The target was phosphate propanoyltransferase, possibly a single domain of the enzyme. The binding site ran along its N-terminal helix and took in neighboring strands, part of a second helix and the C-terminal tail. The binder had 94 residues and two main helices.

Target sequence: MSQEILVSKITQEIISYINRVPVPVTVSNRHIHLSKEAKEILFGGKPLTVKKYLGQPGQFAAEEVVKIIGPKGQFDAVRVVGPERKKCQVELSISDCYHLGINPIVRDSGKHEGTPGVLVIGPKGFIKMEEGVIVAQRHIHMTPEDAEKYGVKDLQLVRIRFDSGPRRGILGDVLIRVDEQFALECHLDVEEANALGIKNNDVVYMEIGGI

Starting binder: NKKFERIVANRYKKYYKLAEFLYKYSKKEAKEVRKDIKKAKKDLDDGDGGDGKKSKKDLEKYLEFLEQRLKILEKTLKKLEKIFAALERWRRRQ

A model of the two together, with the target as the first chain:
Amino acid sequence: MSQEILVSKITQEIISYINRVPVPVTVSNRHIHLSKEAKEILFGGKPLTVKKYLGQPGQFAAEEVVKIIGPKGQFDAVRVVGPERKKCQVELSISDCYHLGINPIVRDSGKHEGTPGVLVIGPKGFIKMEEGVIVAQRHIHMTPEDAEKYGVKDLQLVRIRFDSGPRRGILGDVLIRVDEQFALECHLDVEEANALGIKNNDVVYMEIGGI
Amino acid sequence: NKKFERIVANRYKKYYKLAEFLYKYSKKEAKEVRKDIKKAKKDLDDGDGGDGKKSKKDLEKYLEFLEQRLKILEKTLKKLEKIFAALERWRRRQ
């Protein structure tokens, strides 16, 4: 192999490497975001207790849990994630939805039209959500600086790659979400993570368009 | 995430130096190949390979070989320039 051909092949390997960007993963379990009003009803005005801060600035898993009841099943202890939001949102896996007897609908956060509801029970009361149960669209949070660095745009769909272990694979339809308040992080649910053998805090590789 | 930060740092550092070496090498080689092409074209126009021992057919094959080499080197240089542009954006954000 001539030297210029070898150099060309090595250059192409660098391009392939650059086009696969490492991103840390957070694996999300069943959880609920509460409105201020829902929190008052479910917990009687008591502020949420921080159990653990999460990877996105200001976000935390609370010590508090709720019961969620659907037509065919229930979950007794669903984690509350704070701080409060404008609307309640429940995030479940597809299998969780079938367990509850509700239709799994994949949605970006906050997009509730046509989504199912559930009954939510807290220690001080209950609420009926008419909508707001989603299977969260898998996504990557990043800052505008990250987006410029990697040549991606808000709401763009990309693929991620996980090449470790016995369940290696690629997931498409990964939504890019850009905001100054975000930190670079890929969010998957338990089923998506298990399909590829991904554990919390693993690193996946975002495929970018490229060079 | 310390694991993630280490992965990012190692990947950038490792490949920046390699890309720089490949660029310098390819640029130098392209310059030398351009000189060789000029000489081969002059020898072809003069009709004797500089010393009368090489056929026109041999000089044409040699020129074709040099032009193919230059084509590969120029394509590689364009890719390396894009690599550096991408890496420079990444460095400015650290």

All structures were predicted, and every binding outcome was computed from them rather than measured. Each mutant was compared with the parent sequence, the best design up to that point, and its swaps were discarded unless stated otherwise. Swaps always refer to the binder.

## Mutant 1: E5K/A86K

E5, in helix 1, had no steady target contact, while A86, in helix 2, rested on target I211. Taken together, the swaps appeared to favor predicted binding, and both were kept. K5 made no steady contact, but K86 additionally reached target I18 and hydrogen-bonded to N19. Lysine's long stem and polar tip may suit this mixed surface, though neither swap was tested alone.

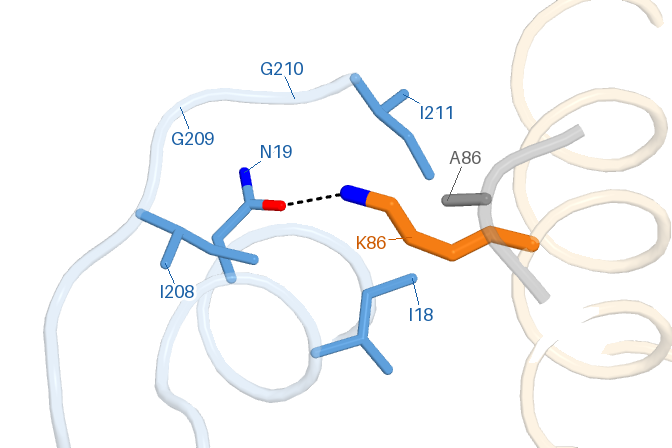
A86K beside target I18, N19 and I211, with the old side chain gray, the new one orange and target residues blue. In every panel, a dashed line is a polar contact in that particular model; only those that persist from model to model count as bonds in the text.

## Mutant 2: F65D

F65, in helix 2, lay against target M1. The computed call was no difference. Aspartate gave up that contact, suggesting that packing on the target's very tip contributed little.

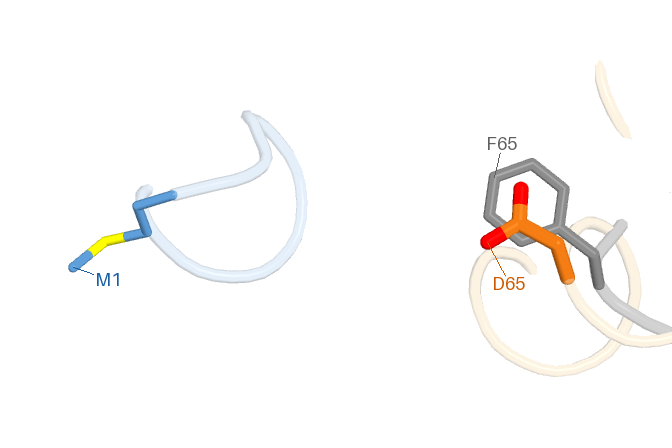
F65D beside target M1.

## Mutant 3: F4L

F4, in helix 1, covered target P22, V23, P24 and V203. The swap appeared to impair predicted binding. Leucine retained only the prolines, probably because it could not span this hydrophobic patch as the ring had.

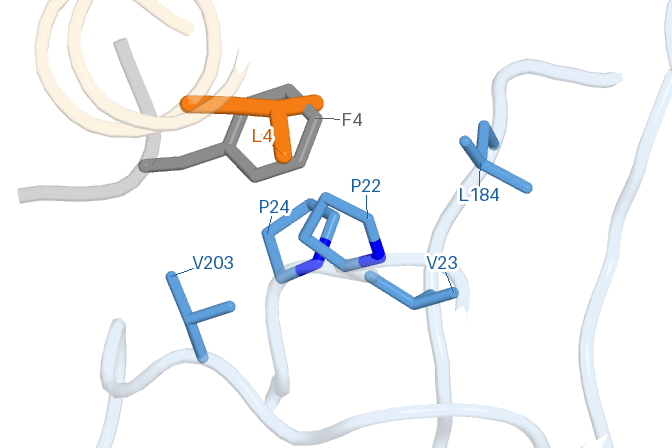
F4L beside target P22, V23, P24 and V203.

## Mutant 4: Q68Y

Q68, in helix 2, had no lasting target contact. In predicted binding, Q68Y was on par with the parent sequence. Tyrosine found no steady partner either, so its ring presumably went unused.

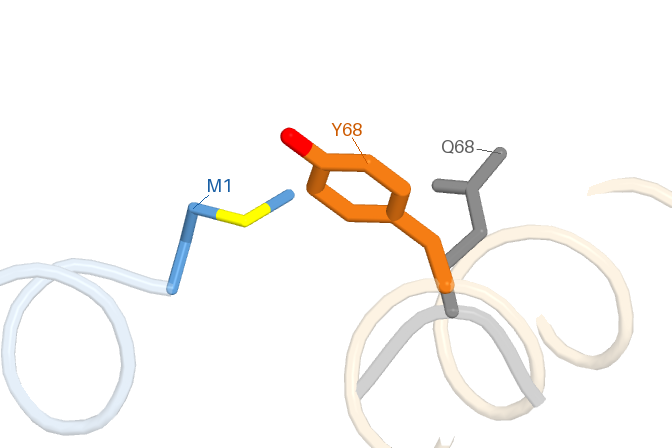
Q68Y near target M1.

## Mutant 5: I83V

I83, in helix 2, nestled among target I14, I15, I18 and I211. The mutant's modelled hold was neither firmer nor looser. Valine lost I14 but kept the rest, apparently enough for this nonpolar cluster.

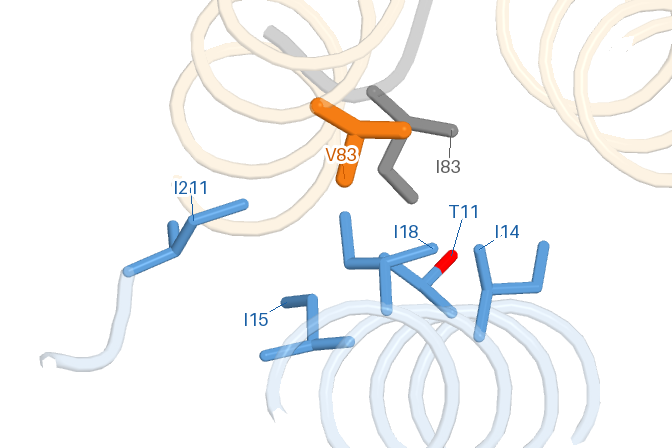
I83V among target I14, I15, I18 and I211.

## Mutant 6: N1H/L80I

N-terminal N1 hydrogen-bonded to the backbone of target N201, and L80, in helix 2, packed against target T11. The pair appeared to disfavor predicted binding. H1 made no steady contact, while I80 still met T11. Binder K3 also lost its salt bridge to target D202, and binder I7 left target P22 and V203. Either swap could have been responsible.

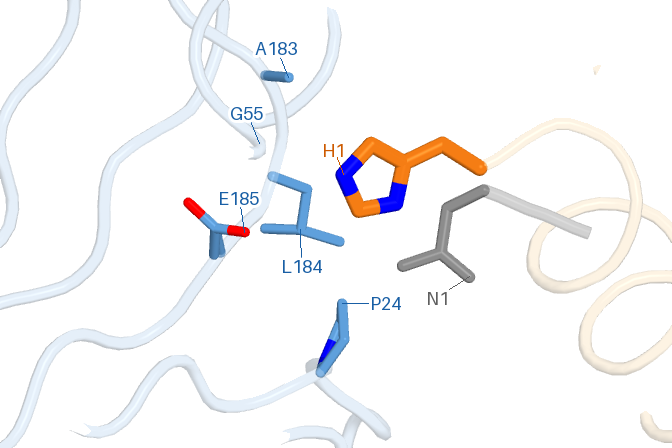
N1H near target P24, L184 and E185, with the old binder laid onto the new pose.

## Mutant 7: K86A/R93F

K86 engaged target I18, N19 and I211, and R93, late in helix 2, leaned on target K149. The predicted call was no difference. A86 kept only I211, while F93 spread across target E145, E148 and K149. The ring may have offset the loss, or K86 may have mattered little.

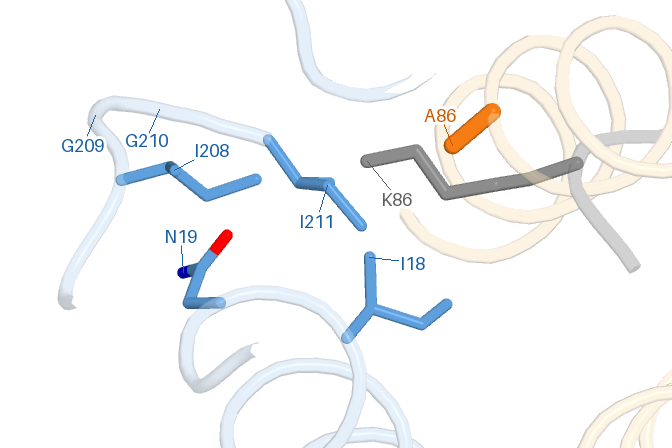
K86A beside target I18, N19 and I211.

## Mutant 8: F4L/E32Q

F4 sat on the target's proline and valine patch, whereas E32, in helix 1, had no steady contact. These swaps appeared to weaken modelled binding. L4 again missed target V23 and V203, and Q32 gained nothing, so F4L was the likely cause.

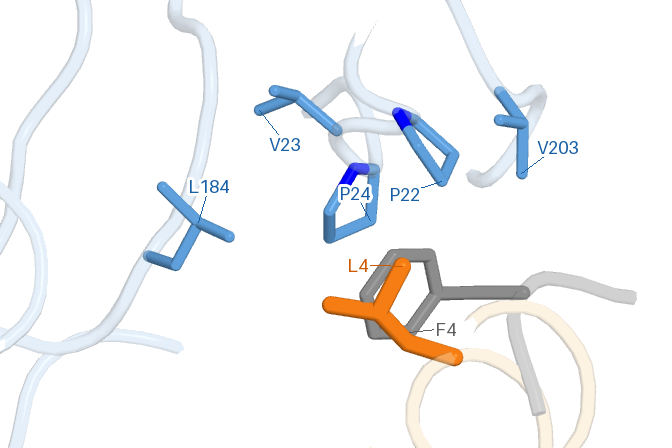
F4L beside target P22, V23, P24 and V203.

## Mutant 9: L80A/R93M

L80 touched target T11, and R93 touched target K149. The mutant was predicted to be far inferior to the parent sequence. A80 fell short of T11, while M93 lay on target E148 and K149. Contacts along binder helix 1 also shifted. A gap at position 80 may have unsettled the fit, although that swap was not isolated.

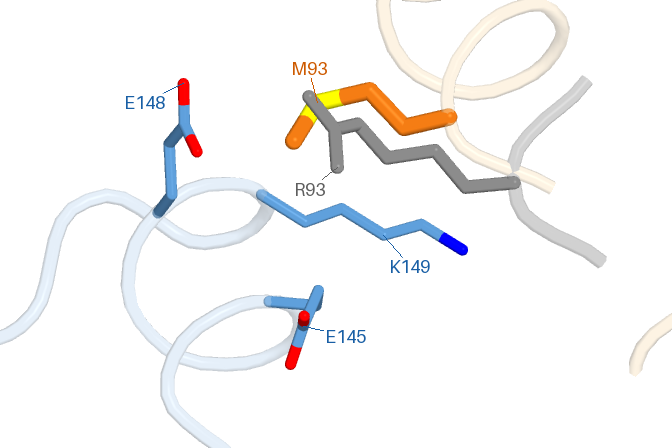
R93M beside target E145, E148 and K149.

## Mutant 10: L73E

L73, in helix 2, packed against target E4. The mutant's predicted hold was looser. E73 still touched E4 but brought negative charges together, and repulsion was the probable cost.

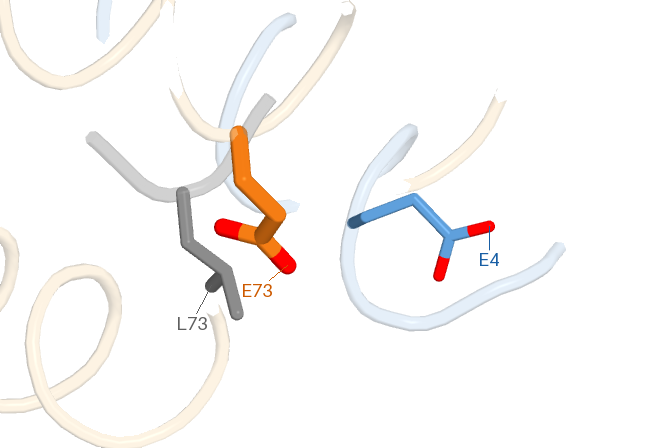
L73E beside target E4.

## Mutant 11: Y15L/L73A

Y15, in helix 1, rested on target Y17, and L73 on target E4. Together, the swaps appeared to disfavor computed binding. L15 still met Y17, but A73 no longer reached E4. Lost packing at position 73 was a plausible, unconfirmed explanation.

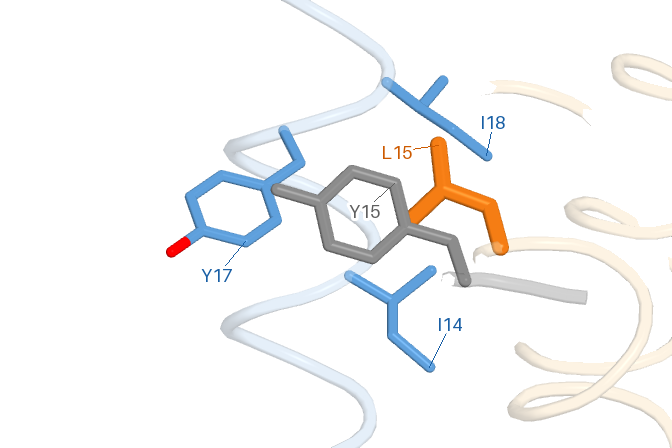
Y15L beside target I14, Y17 and I18.

## Mutant 12: F4L/W90R

F4 covered the proline patch. W90, in helix 2, contacted target I18, K149, Y150 and I208 and hydrogen-bonded to the K149 backbone. The computed call was worse. L4 kept only target P24, while R90 lost I208 and bonded to the I18 backbone instead. Because F4L was unfavorable alone, the effect of W90R remained unclear.

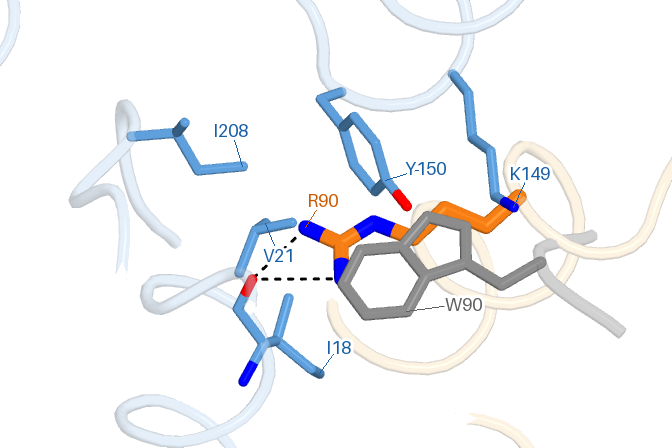
W90R among target I18, K149, Y150 and I208.

## Mutant 13: R11K/K79L

R11, in helix 1, hydrogen-bonded to the backbone of target Y17 and R20 and packed on P22. K79, in helix 2, hydrogen-bonded to target Q12 and touched I15. The pair appeared to impair predicted binding. K11 held Y17 but lost R20 and P22, while L79 exchanged the Q12 bond for packing on target T11. Either loss could have mattered.

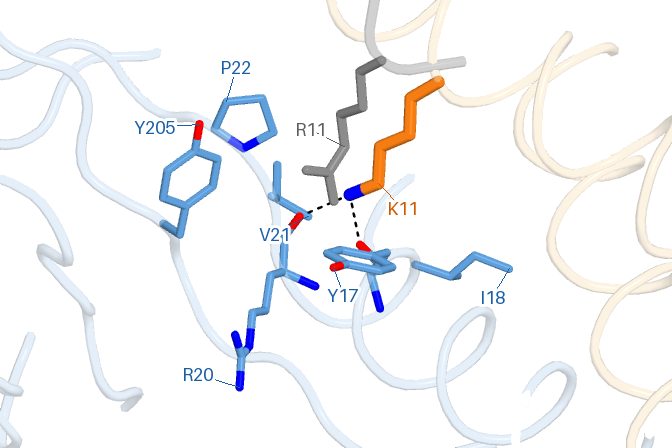
R11K beside target Y17, R20 and P22.

## Mutant 14: R11K

Here only R11, which linked target Y17, R20 and P22, was replaced. In modelled binding, the mutant was inferior to the parent sequence. Lysine kept the backbone bonds but lost P22, suggesting that arginine's broad, flat end supplied useful packing as well as charge.

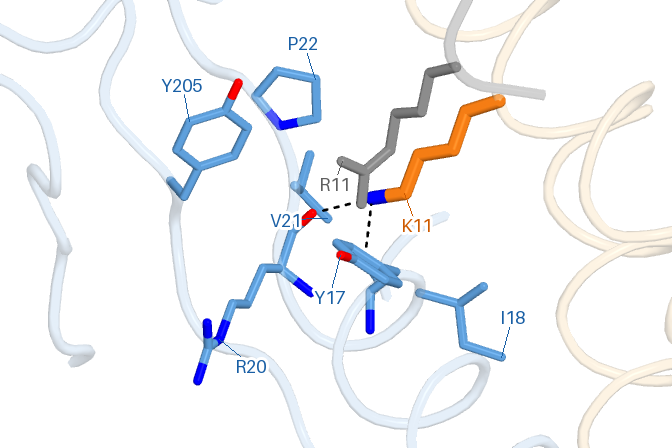
R11K beside target Y17, R20, P22 and Y205.

## Mutant 15: Y15S/E29K

Y15 lay on target Y17, and E29, in helix 1, had no steady contact. The mutant's predicted hold was firmer, and both swaps were carried forward. S15 only grazed target I14, Y17 and I18, and K29 skimmed target Q3 and E4, while binder R11 gained target Y205. Less bulk at 15 or a positive charge near E4 may have helped. The contacts of binder N1 and K3 vanished here, as in several poorer mutants, so they were evidently dispensable.

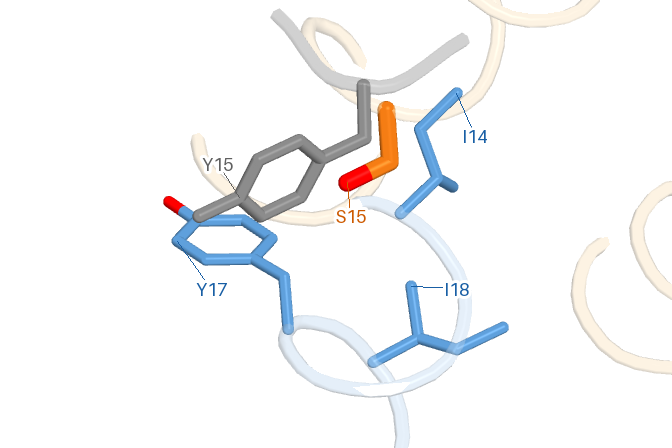
Y15S near target I14, Y17 and I18.

## Mutant 16: L18F/L22Y

In helix 1, L18 packed against target I14, and L22 against target V7 and I10. The pair appeared to disfavor predicted binding strongly. The binder could not be placed with confidence, so its new contacts were unknown. The larger rings may have crowded the closely fitted helices.

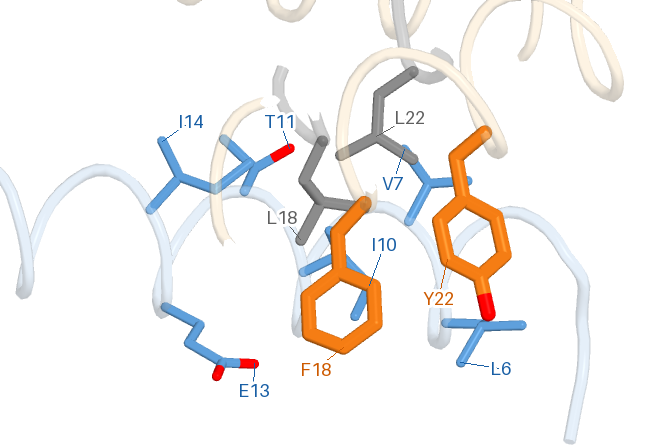
L18F/L22Y beside target V7, I10 and I14.

## Mutant 17: L80H

L80 rested on target T11. The predicted call was far worse. Histidine touched T11 and even hydrogen-bonded to it, but binder R11 lost its bond to target Y17, and binder F65 and R69 left target M1. A polar ring probably fitted poorly here. With the earlier alanine and isoleucine mutants, this suggested a need for leucine's particular size and shape.

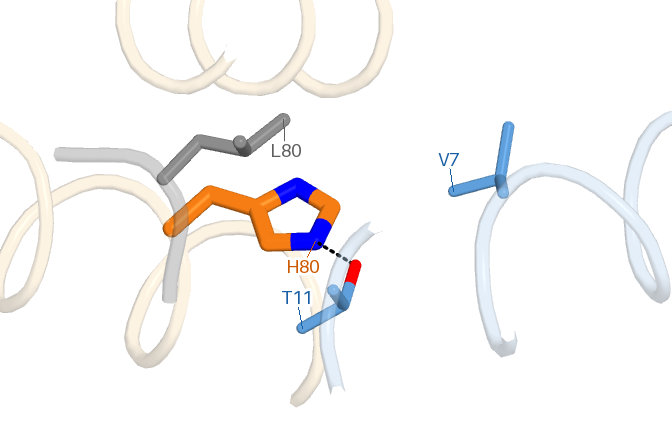
L80H beside target V7 and T11.

## Mutant 18: A19T

A19, in helix 1, only brushed target I14. The swap appeared to improve predicted binding and was retained. Threonine was just as lightly engaged, although binder W90 gained packing on target I18. The local contacts did not explain the gain.

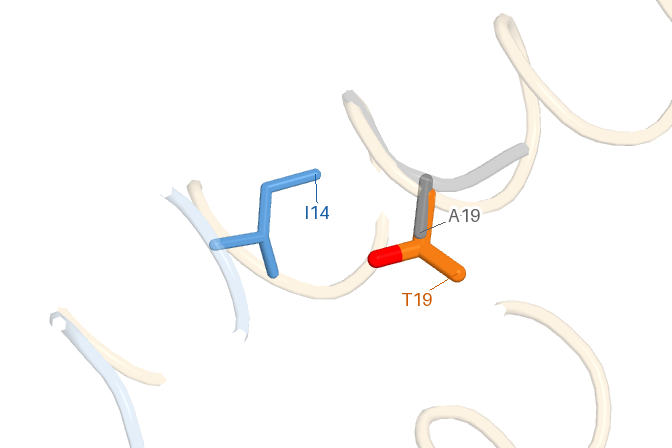
A19T near target I14.

## The resulting design

The best design carried E5K/Y15S/A19T/E29K/A86K. It was predicted to bind far better than the starting binder, with a confidently modelled interface.

Final binder: NKKFKRIVANRYKKSYKLTEFLYKYSKKKAKEVRKDIKKAKKDLDDGDGGDGKKSKKDLEKYLEFLEQRLKILEKTLKKLEKIFAKLERWRRRQ

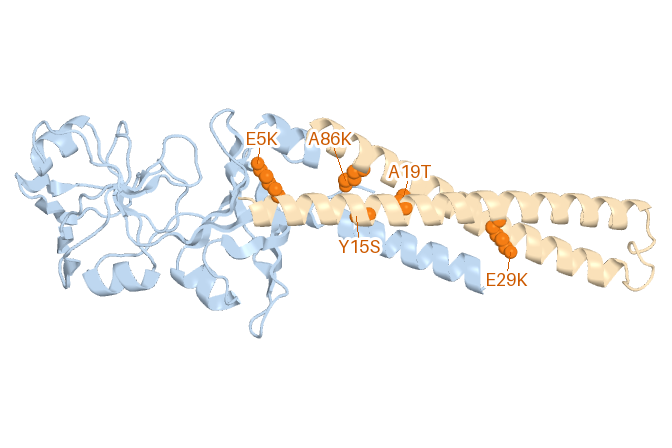
The final complex, with the target pale blue, the binder pale orange and side chains that differ from the start as orange spheres.

## What the predictions favor

The predictions favored aliphatic side chains along the target's N-terminal helix: binder L18 and L22 against target V7, I10 and I14, binder L80 against target T11, and isoleucine or valine at 83 in the isoleucine cluster. Binder L73 suited target E4, beside a salt bridge from binder R69. On the adjoining strands, phenylalanine was preferred at binder position 4 to span the proline and valine patch, and arginine at 11 to combine backbone hydrogen bonds with packing. Binder W90 covered target I18, K149 and Y150, though its contribution was never isolated.

Threonine was favored over alanine at binder position 19. Serine at 15 and lysines at 5, 29 and 86 were supported only in combination, while positions 65 and 68 tolerated the swaps tried. The models argued against an acid facing target E4, leucine at binder position 4, lysine at 11, paired aromatic rings at 18 and 22, and histidine, or probably anything other than leucine, at 80.